Side-chain swaps in a nanobody against a head-tail adaptor protein

The target is a head-tail adaptor protein: MSRPRLNRLLVLEEAVRVADGAGGHRLDWQAKGEVWAEVTAGSGSERAGEFVTLASVPFTIVVRAAPVGAARRPRPEQRFREGARIFRILAVAERDREGHYLSCFAREEVVA

The starting nanobody, numbered sequentially along its chain, is: EVQLVESGGGLVQAGGSLRLSCVASGITLSNKIMAWYRQPPGNERDWVATITPSQTQYADSVKGRFTVSRDNAKNTLYLQMNSLEPEDTATYYCWDFWLNIWGQGTLVTVSS

The two are predicted to dock like this:
């Protein structure tokens, strides 16, 4: 497996529920830190094109594995932000046997 | 047509166990990234567990109590839930990452 090219700077964010003053809640997104990443559209180990819709393209986002529990270690349901672009993290797996990198499987969200 | 159908939900007392099933048709589940989510009444969907070809991952709130697995011969994803608590009450959904498809859900109610 080739060494990832970590050439994109992303902000890792985590949702926090806050009261909205009307008896409900809204999500605030809190920055957890910046990470360098390799961002690849549509790549993965599954068969490409099988039942894929055109409304959303999956991304594989590779980062260096911060220690378990560290603020900059990505987890499912967090998101990466790159300027106006938002990538919701849906799954995280170790990329290599030594645990040096994580693959974050994400989908880009449309930002209004 | 690709479908995911959850079953196995019901009413259970706190401390009890329940096994949910998600049967897939139109796709094979082997080597897929699959997840379980749950939606507590009146709340947003929360991530529960993910299974990849090589790993499983769990939300902190269920770690040690829930186990995700798959049976490739039956094309079925499972969620074994032990030591259930009232806070586990939710509709549970299975989800396919690549296709971004959801099942219809199965209701789990945990009484105190």
């Amino acid at each position: 497996m080739s060494r990832p090219r970590l050439n994109r700077l992303l902000v890792l964010e985590e949702a926090v529920r806050v009261a909205d003053g009307a008896g409900g809640h809204r999500l605030d997104w809190q920055a957890k830190g910046e990470v360098w990443a390799e961002v690849t559209a549509g790549s993965g180990s599954e068969r490409a094109g099988e039942f894929v819709t055109l409304a959303s393209v999956p991304f594989t986002i590779v980062v260096r594995a911060a220690p378990v529990g560290a603020a900059r270690r990505p987890r499912p349901e967090q998101r990466f932000r790159e300027g106006a672009r938002i990538f919701r993290i849906l799954a995280v797996a170790e990329r290599d046997r030594e645990g040096h990198y994580l693959s974050c499987f994400a989908r880009e969200e449309v930002v209004a | 047509e690709v479908q995911l159908v959850e079953s196995g939900g019901g009413l259970v007392q706190a401390g009890g166990s329940l096994r949910l099933s998600c049967v897939a048709s139109g796709i094979t589940l082997s080597n897929k990234i699959m997840a379980w989510y749950r939606q507590p009444p009146g709340n947003e969907r929360d991530w529960v567990a993910t299974i990849t070809p090589s790993q499983t991952q769990y939300a902190d709130s269920v770690k040690g109590r829930f186990t995700v697995s798959r049976d490739n011969a039956k094309n079925t994803l499972y969620l074994q839930m032990n030591s259930l608590e009232p806070e586990d009450t939710a509709t549970y959904y299975c989800w396919d990452f690549w296709l971004n498809i959801w099942g219809q859900g199965t209701l789990v109610t945990v009484s105190s």

Every structure and outcome here is computed rather than measured, with each effect inferred by comparing predicted interfaces.

The first variant, G26S/T50D, lowers predicted affinity. In the starting nanobody, which remains the parent, Gly26 in CDR1 has no consistent contact, while Thr50 in CDR2 rests against target Ala91. The variant cannot be placed reliably. A carboxylate beside a small nonpolar residue may be costly, but the two swaps are not tested separately.

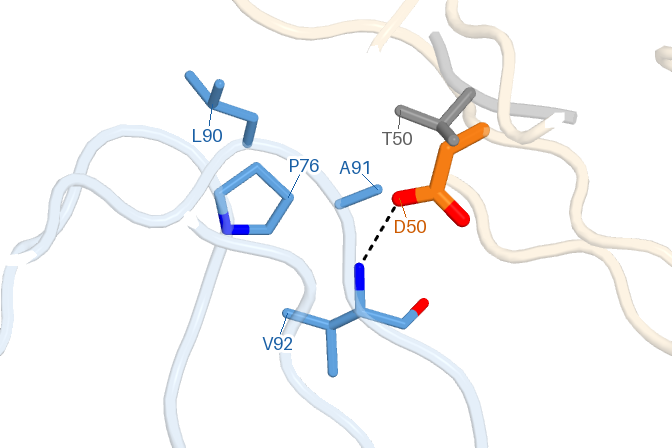
T50D is shown near target Pro76, Leu90, Ala91 and Val92, with the old side chain gray, the new one orange and target residues blue. Here and below, any dashes link polar atoms that lie close in one sampled model; a bond that most other predictions lack is treated as absent in the text.

F97L, in CDR3, is disfavored by the calculation. The parent's Phe97 sits among target Pro58, Leu90, Phe105 and Ala106, and its backbone hydrogen bonds to target Arg107. With leucine, the binding geometry becomes uncertain. Leucine is also hydrophobic, so this patch probably rewards the size and flat shape of the ring.

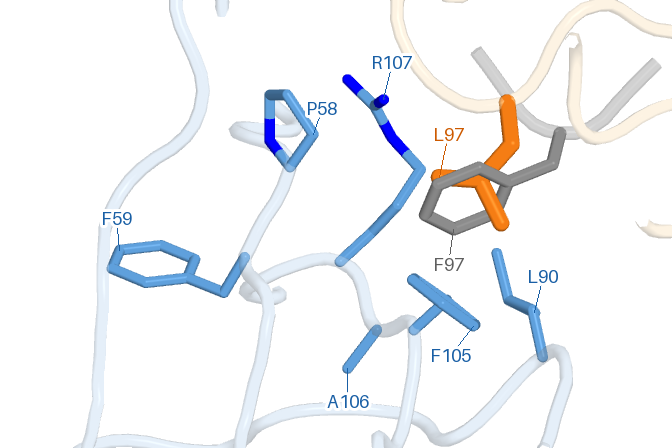
F97L is shown with target Pro58, Leu90, Phe105, Ala106 and Arg107.

With Q57F/F97L, predicted affinity falls. Besides giving up the ring at binder position 97, this variant replaces CDR2 Gln57, which touches target Val92 and hydrogen bonds to its backbone. A phenylalanine side chain cannot make that bond. However, no dependable complex emerges, and F97L is already unfavorable alone, so the effect of Q57F is unknown.

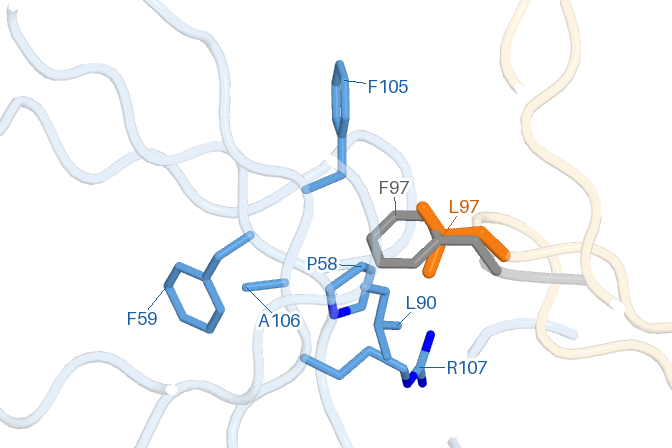
The F97L swap of this pair appears among target Pro58, Phe59, Leu90 and Phe105.

I33T/Q55N raises predicted affinity greatly and becomes the parent. In CDR1, Thr33 keeps the contact that Ile33 makes with target Phe105. In CDR2, Gln55 lies against target Ala93 and Glu94 and bonds to the Glu94 backbone; the shorter Asn55 still touches Glu94 and bonds to the backbones of both Glu94 and Asp96.

The nanobody also shifts, bringing its framework Trp47 onto target Ala91 and Val92 and letting its Thr50 bond to the Val92 backbone. A better fit along this target strand plausibly explains the gain, though neither swap can be credited alone.

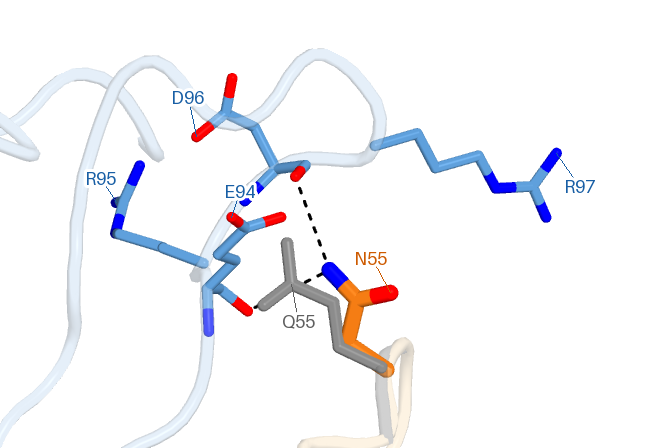
Q55N is shown beside target Glu94, Arg95 and Asp96, with the old binder overlaid on the new pose.

For K32R/Q57N, predicted affinity decreases sharply. The parent's Lys32, in CDR1, forms a salt bridge with target Glu50 despite lying near the positive target Arg47. Arg32 only grazes target Ala48, and binder Trp98 also loses its hydrogen bond to Glu50. Binder Asn57 still contacts target Val92 and Ala93, but bonds to the backbone of Val92 instead of Glu94. Either the lost Glu50 interactions or the relocated bond could be responsible.

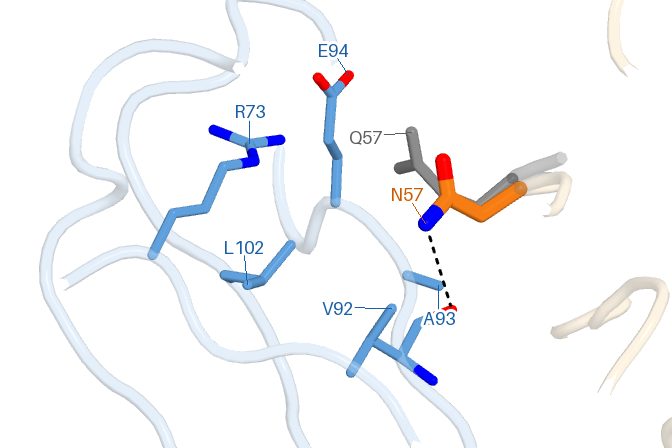
Q57N is shown with target Val92, Ala93 and Glu94.

W98Y increases predicted affinity and is carried into the parent. In CDR3, Trp98 spreads over target Gly42, Ser43, Glu46, Glu50, Leu54 and Pro58, bonding to Glu50 and, through its backbone, to Arg107. Tyr98 retains only the Pro58 contact. The contacts do not explain this gain, a reminder that touching more of the target need not improve a prediction.

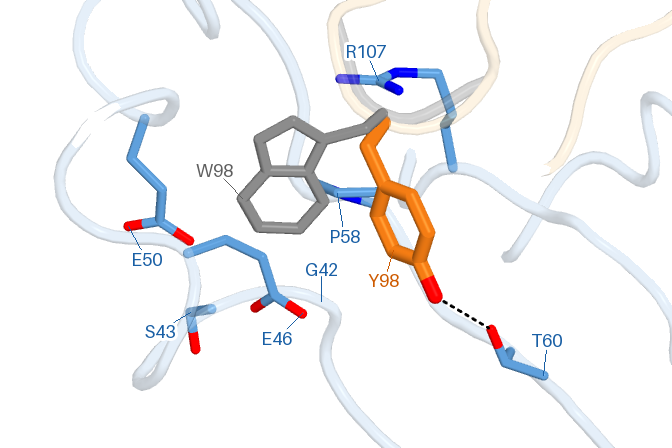
W98Y is shown with target Gly42, Glu46, Glu50, Pro58 and Arg107.

T50Q/S54Q is computed to be strongly unfavorable. Binder Thr50 now nestles against target Val92, Ala93 and Phe105 while bonding to the Val92 backbone, whereas Ser54, also in CDR2, just brushes target Arg95. The variant has no trustworthy placement. Glutamine may be too long for the threonine's niche, although S54Q could contribute.

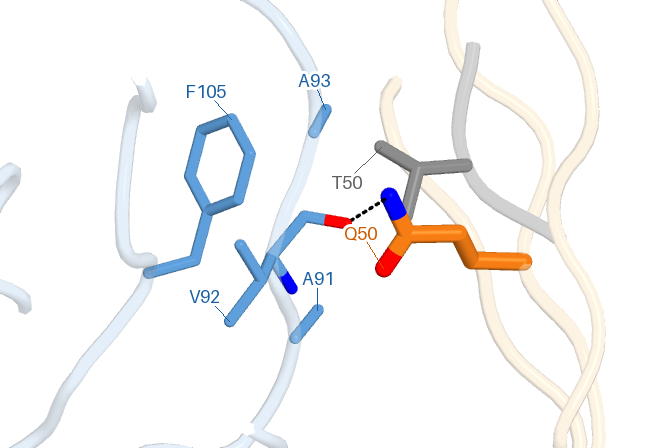
T50Q is shown beside target Ala91, Val92, Ala93 and Phe105.

N55L/F97N brings a large fall in predicted affinity. Leucine lacks the amide with which binder Asn55 can bond to the target Glu94 backbone. Asparagine, in turn, puts a small polar group where binder Phe97 meets target Pro58, Phe59, Phe105 and Ala106. Each swap seems mismatched to its site, but the modelled complex is too uncertain to confirm this.

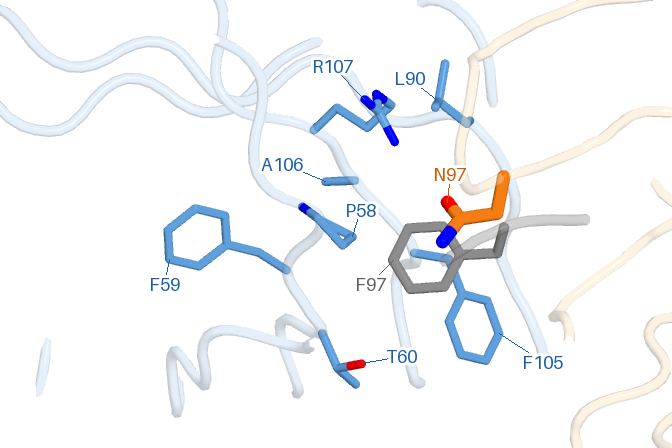
F97N is shown among target Pro58, Phe59, Phe105 and Ala106.

The calculation strongly disfavors Q57R. The parent's Gln57 lies along target Val92 and Ala93 and bonds to the Glu94 backbone. Arginine yields no clear arrangement. Its greater length and positive charge may be hard to accommodate against this strand, with target Arg73 and Arg95 in the vicinity.

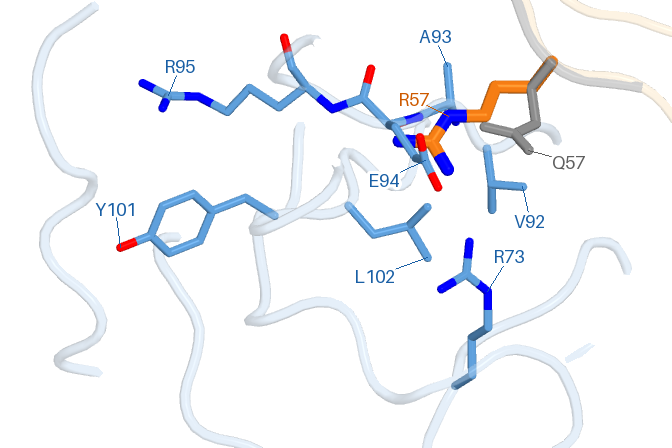
Q57R is overlaid on the parent's pose near target Arg73, Val92, Ala93, Glu94 and Arg95.

With T50G/F97I, predicted affinity drops steeply. Glycine removes the side chain that binder Thr50 sets against target Val92, Ala93 and Phe105, and branched isoleucine replaces the binder's flat ring beside target Pro58 and Phe105. The variant does not dock convincingly, perhaps because both swaps thin the packing around Phe105.

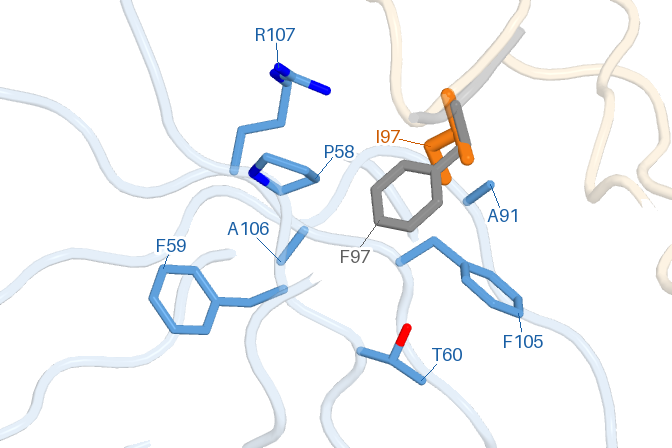
F97I is overlaid on the parent's pose with target Pro58, Phe59, Phe105 and Ala106.

The CDR3 pair L99Y/N100S decreases predicted affinity by a wide margin. In the parent, Leu99 touches target Val52 and Asn100 leans on target Arg107. The new contacts cannot be read reliably. Tyrosine might crowd the first site, or serine might be too short for the second.

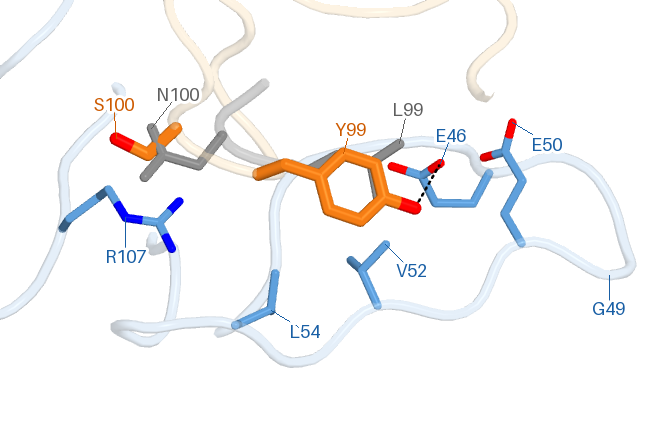
L99Y/N100S is shown with target Glu50, Val52, Leu54 and Arg107.

Y98H is heavily disfavored by the calculation. Binder Tyr98 contacts target Pro58, but His98 finds no stable partner, and the nanobody moves. Its Tyr37 and Thr52 gain contacts with target Leu90 and Ala93, respectively, while its Thr33 leaves target Phe105 and its Trp47 leaves target Ala91 and Val92. The smaller, more polar ring appears to hold CDR3 less well, with effects across the interface.

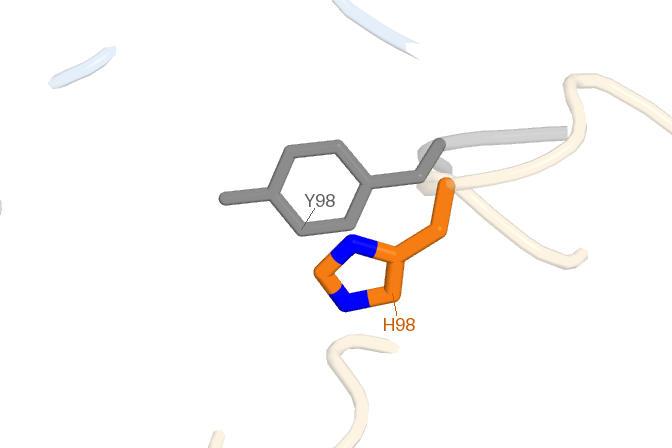
Y98H is shown with the old binder overlaid on the new pose and no target residue near enough to draw.

Predicted affinity falls far below the parent's for A35M/S54Q. Binder Ala35, in CDR1, only skims target Ala91, as binder Ser54 does target Arg95. A light contact need not mean there is room for a longer side chain. Crowding is only a guess, though, since the variant's placement is unresolved and S54Q is never tried alone.

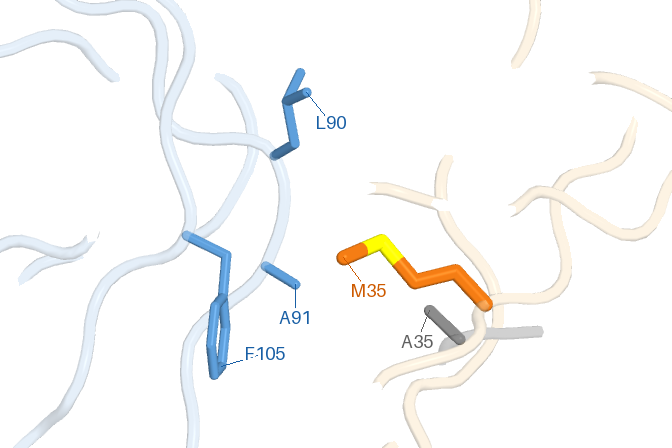
A35M is shown near target Leu90, Ala91 and Phe105.

W95N/N100R is computed to be highly unfavorable. In the parent's CDR3, Trp95 covers target Leu90 and Asn100 adjoins target Arg107. No credible complex is predicted for the variant. Asparagine would offer Leu90 much less nonpolar surface, and arginine could bring like charges together.

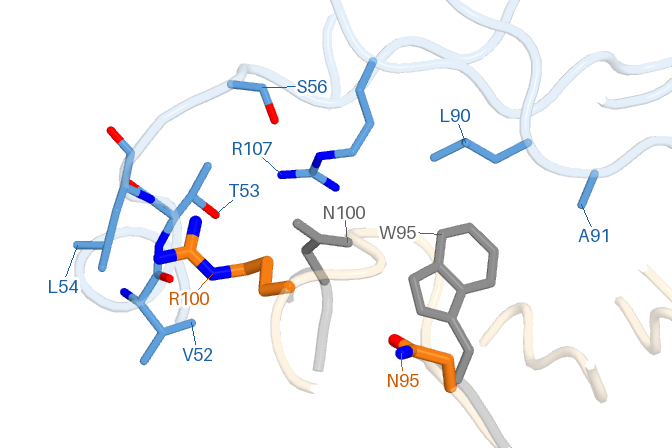
W95N/N100R is overlaid on the parent's pose with target Val52, Leu54, Leu90 and Arg107.

S54G/Q57H sharply reduces predicted affinity. The swaps replace binder Ser54, at the fringe of target Arg95, and binder Gln57, which bonds to the target Glu94 backbone. Glycine may loosen CDR2, and histidine may not reproduce the bond's geometry, but there is no reliable structure to distinguish these ideas.

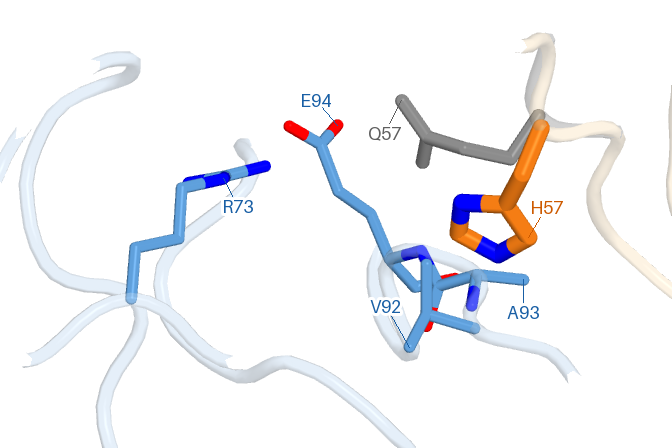
Q57H is overlaid on the parent's pose beside target Arg73, Val92, Ala93 and Glu94.

For W95M/F97M, the decrease in predicted affinity is large. Flexible methionines replace the binder's rings at Trp95, against target Leu90, and Phe97, against target Pro58, Phe59, Phe105 and Ala106. The binding mode becomes uncertain. As with F97L, hydrophobic character alone seems insufficient.

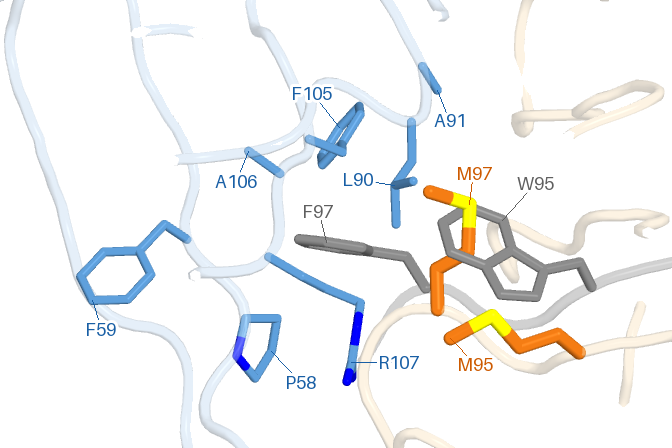
W95M/F97M is shown with target Pro58, Leu90, Phe105 and Ala106.

With Q57G/Y98F, predicted affinity rises, and both swaps are kept. Where binder Tyr98 touches only target Pro58, Phe98 also reaches Gly42, Glu46, Glu50, Phe51 and Leu54, and its backbone bonds to target Arg107. Losing the hydroxyl may let the ring settle more fully.

Binder Gly57 gives up the glutamine's bond to target Glu94 and hardly meets Val92 and Ala93, but binder Thr56 gains a backbone-to-backbone bond with Glu94. Binder Asn55 exchanges its own Glu94 bond for packing against that residue. The gain could come from either loop or both.

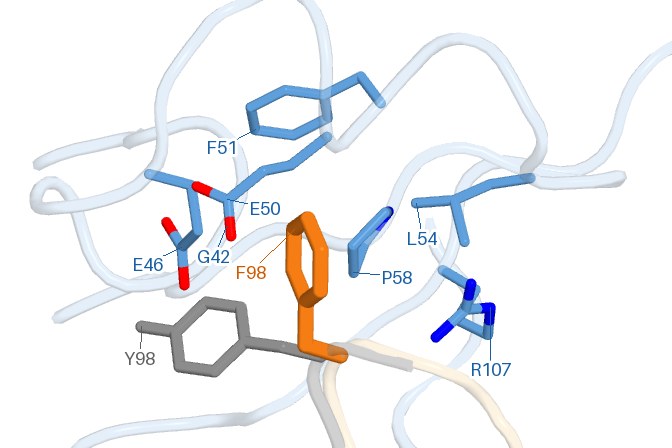
Y98F is shown among target Gly42, Glu46, Glu50, Phe51, Leu54, Pro58 and Arg107.

The best design overall carries I33T/Q55N/Q57G/W98F. Its interface is confidently modelled, and its predicted affinity is far above that of the start.

Its sequence is: EVQLVESGGGLVQAGGSLRLSCVASGITLSNKTMAWYRQPPGNERDWVATITPSNTGYADSVKGRFTVSRDNAKNTLYLQMNSLEPEDTATYYCWDFFLNIWGQGTLVTVSS

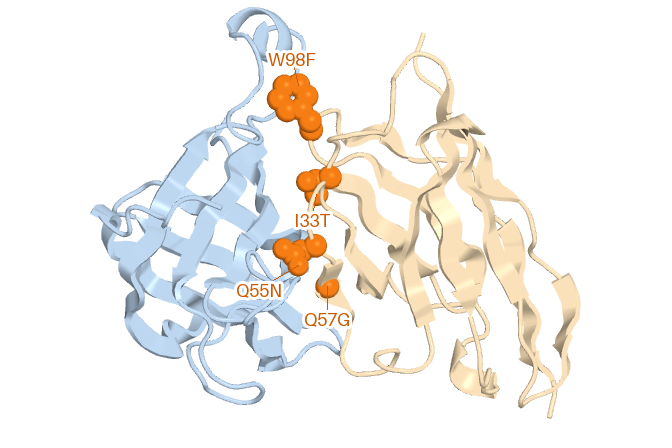
The whole final complex shows the target in pale blue, the binder in pale orange and the side chains that differ from the start as orange spheres.

Against this target, the predictions favor aromatic rings in the binder's CDR3: Trp95 on target Leu90, Phe97 on the patch around target Pro58 and Phe105, and phenylalanine or tyrosine at position 98 in preference to tryptophan or, especially, histidine. Every variant that replaces Phe97 is disfavored, although only leucine is tested alone.

Along target Ala91 to Arg95, they favor compact binder residues that hydrogen bond to the backbone. In the final model, Thr50 bonds to target Val92, Asn55 to target Arg95, and the main chain of Thr56 to target Glu94. Binder position 57 accepts glutamine or, alongside Phe98, glycine, while arginine is best avoided. Around this core, the binder's Thr33 and Thr52 meet target Phe105, its Tyr37 and Trp47 engage target Leu90 to Val92, and its Asn100 rests on target Arg107.

More tentatively, because the evidence comes from paired swaps, the predictions favor keeping binder Lys32, Thr50, Trp95, Leu99 and Asn100, and avoiding longer side chains at binder positions 35 and 54.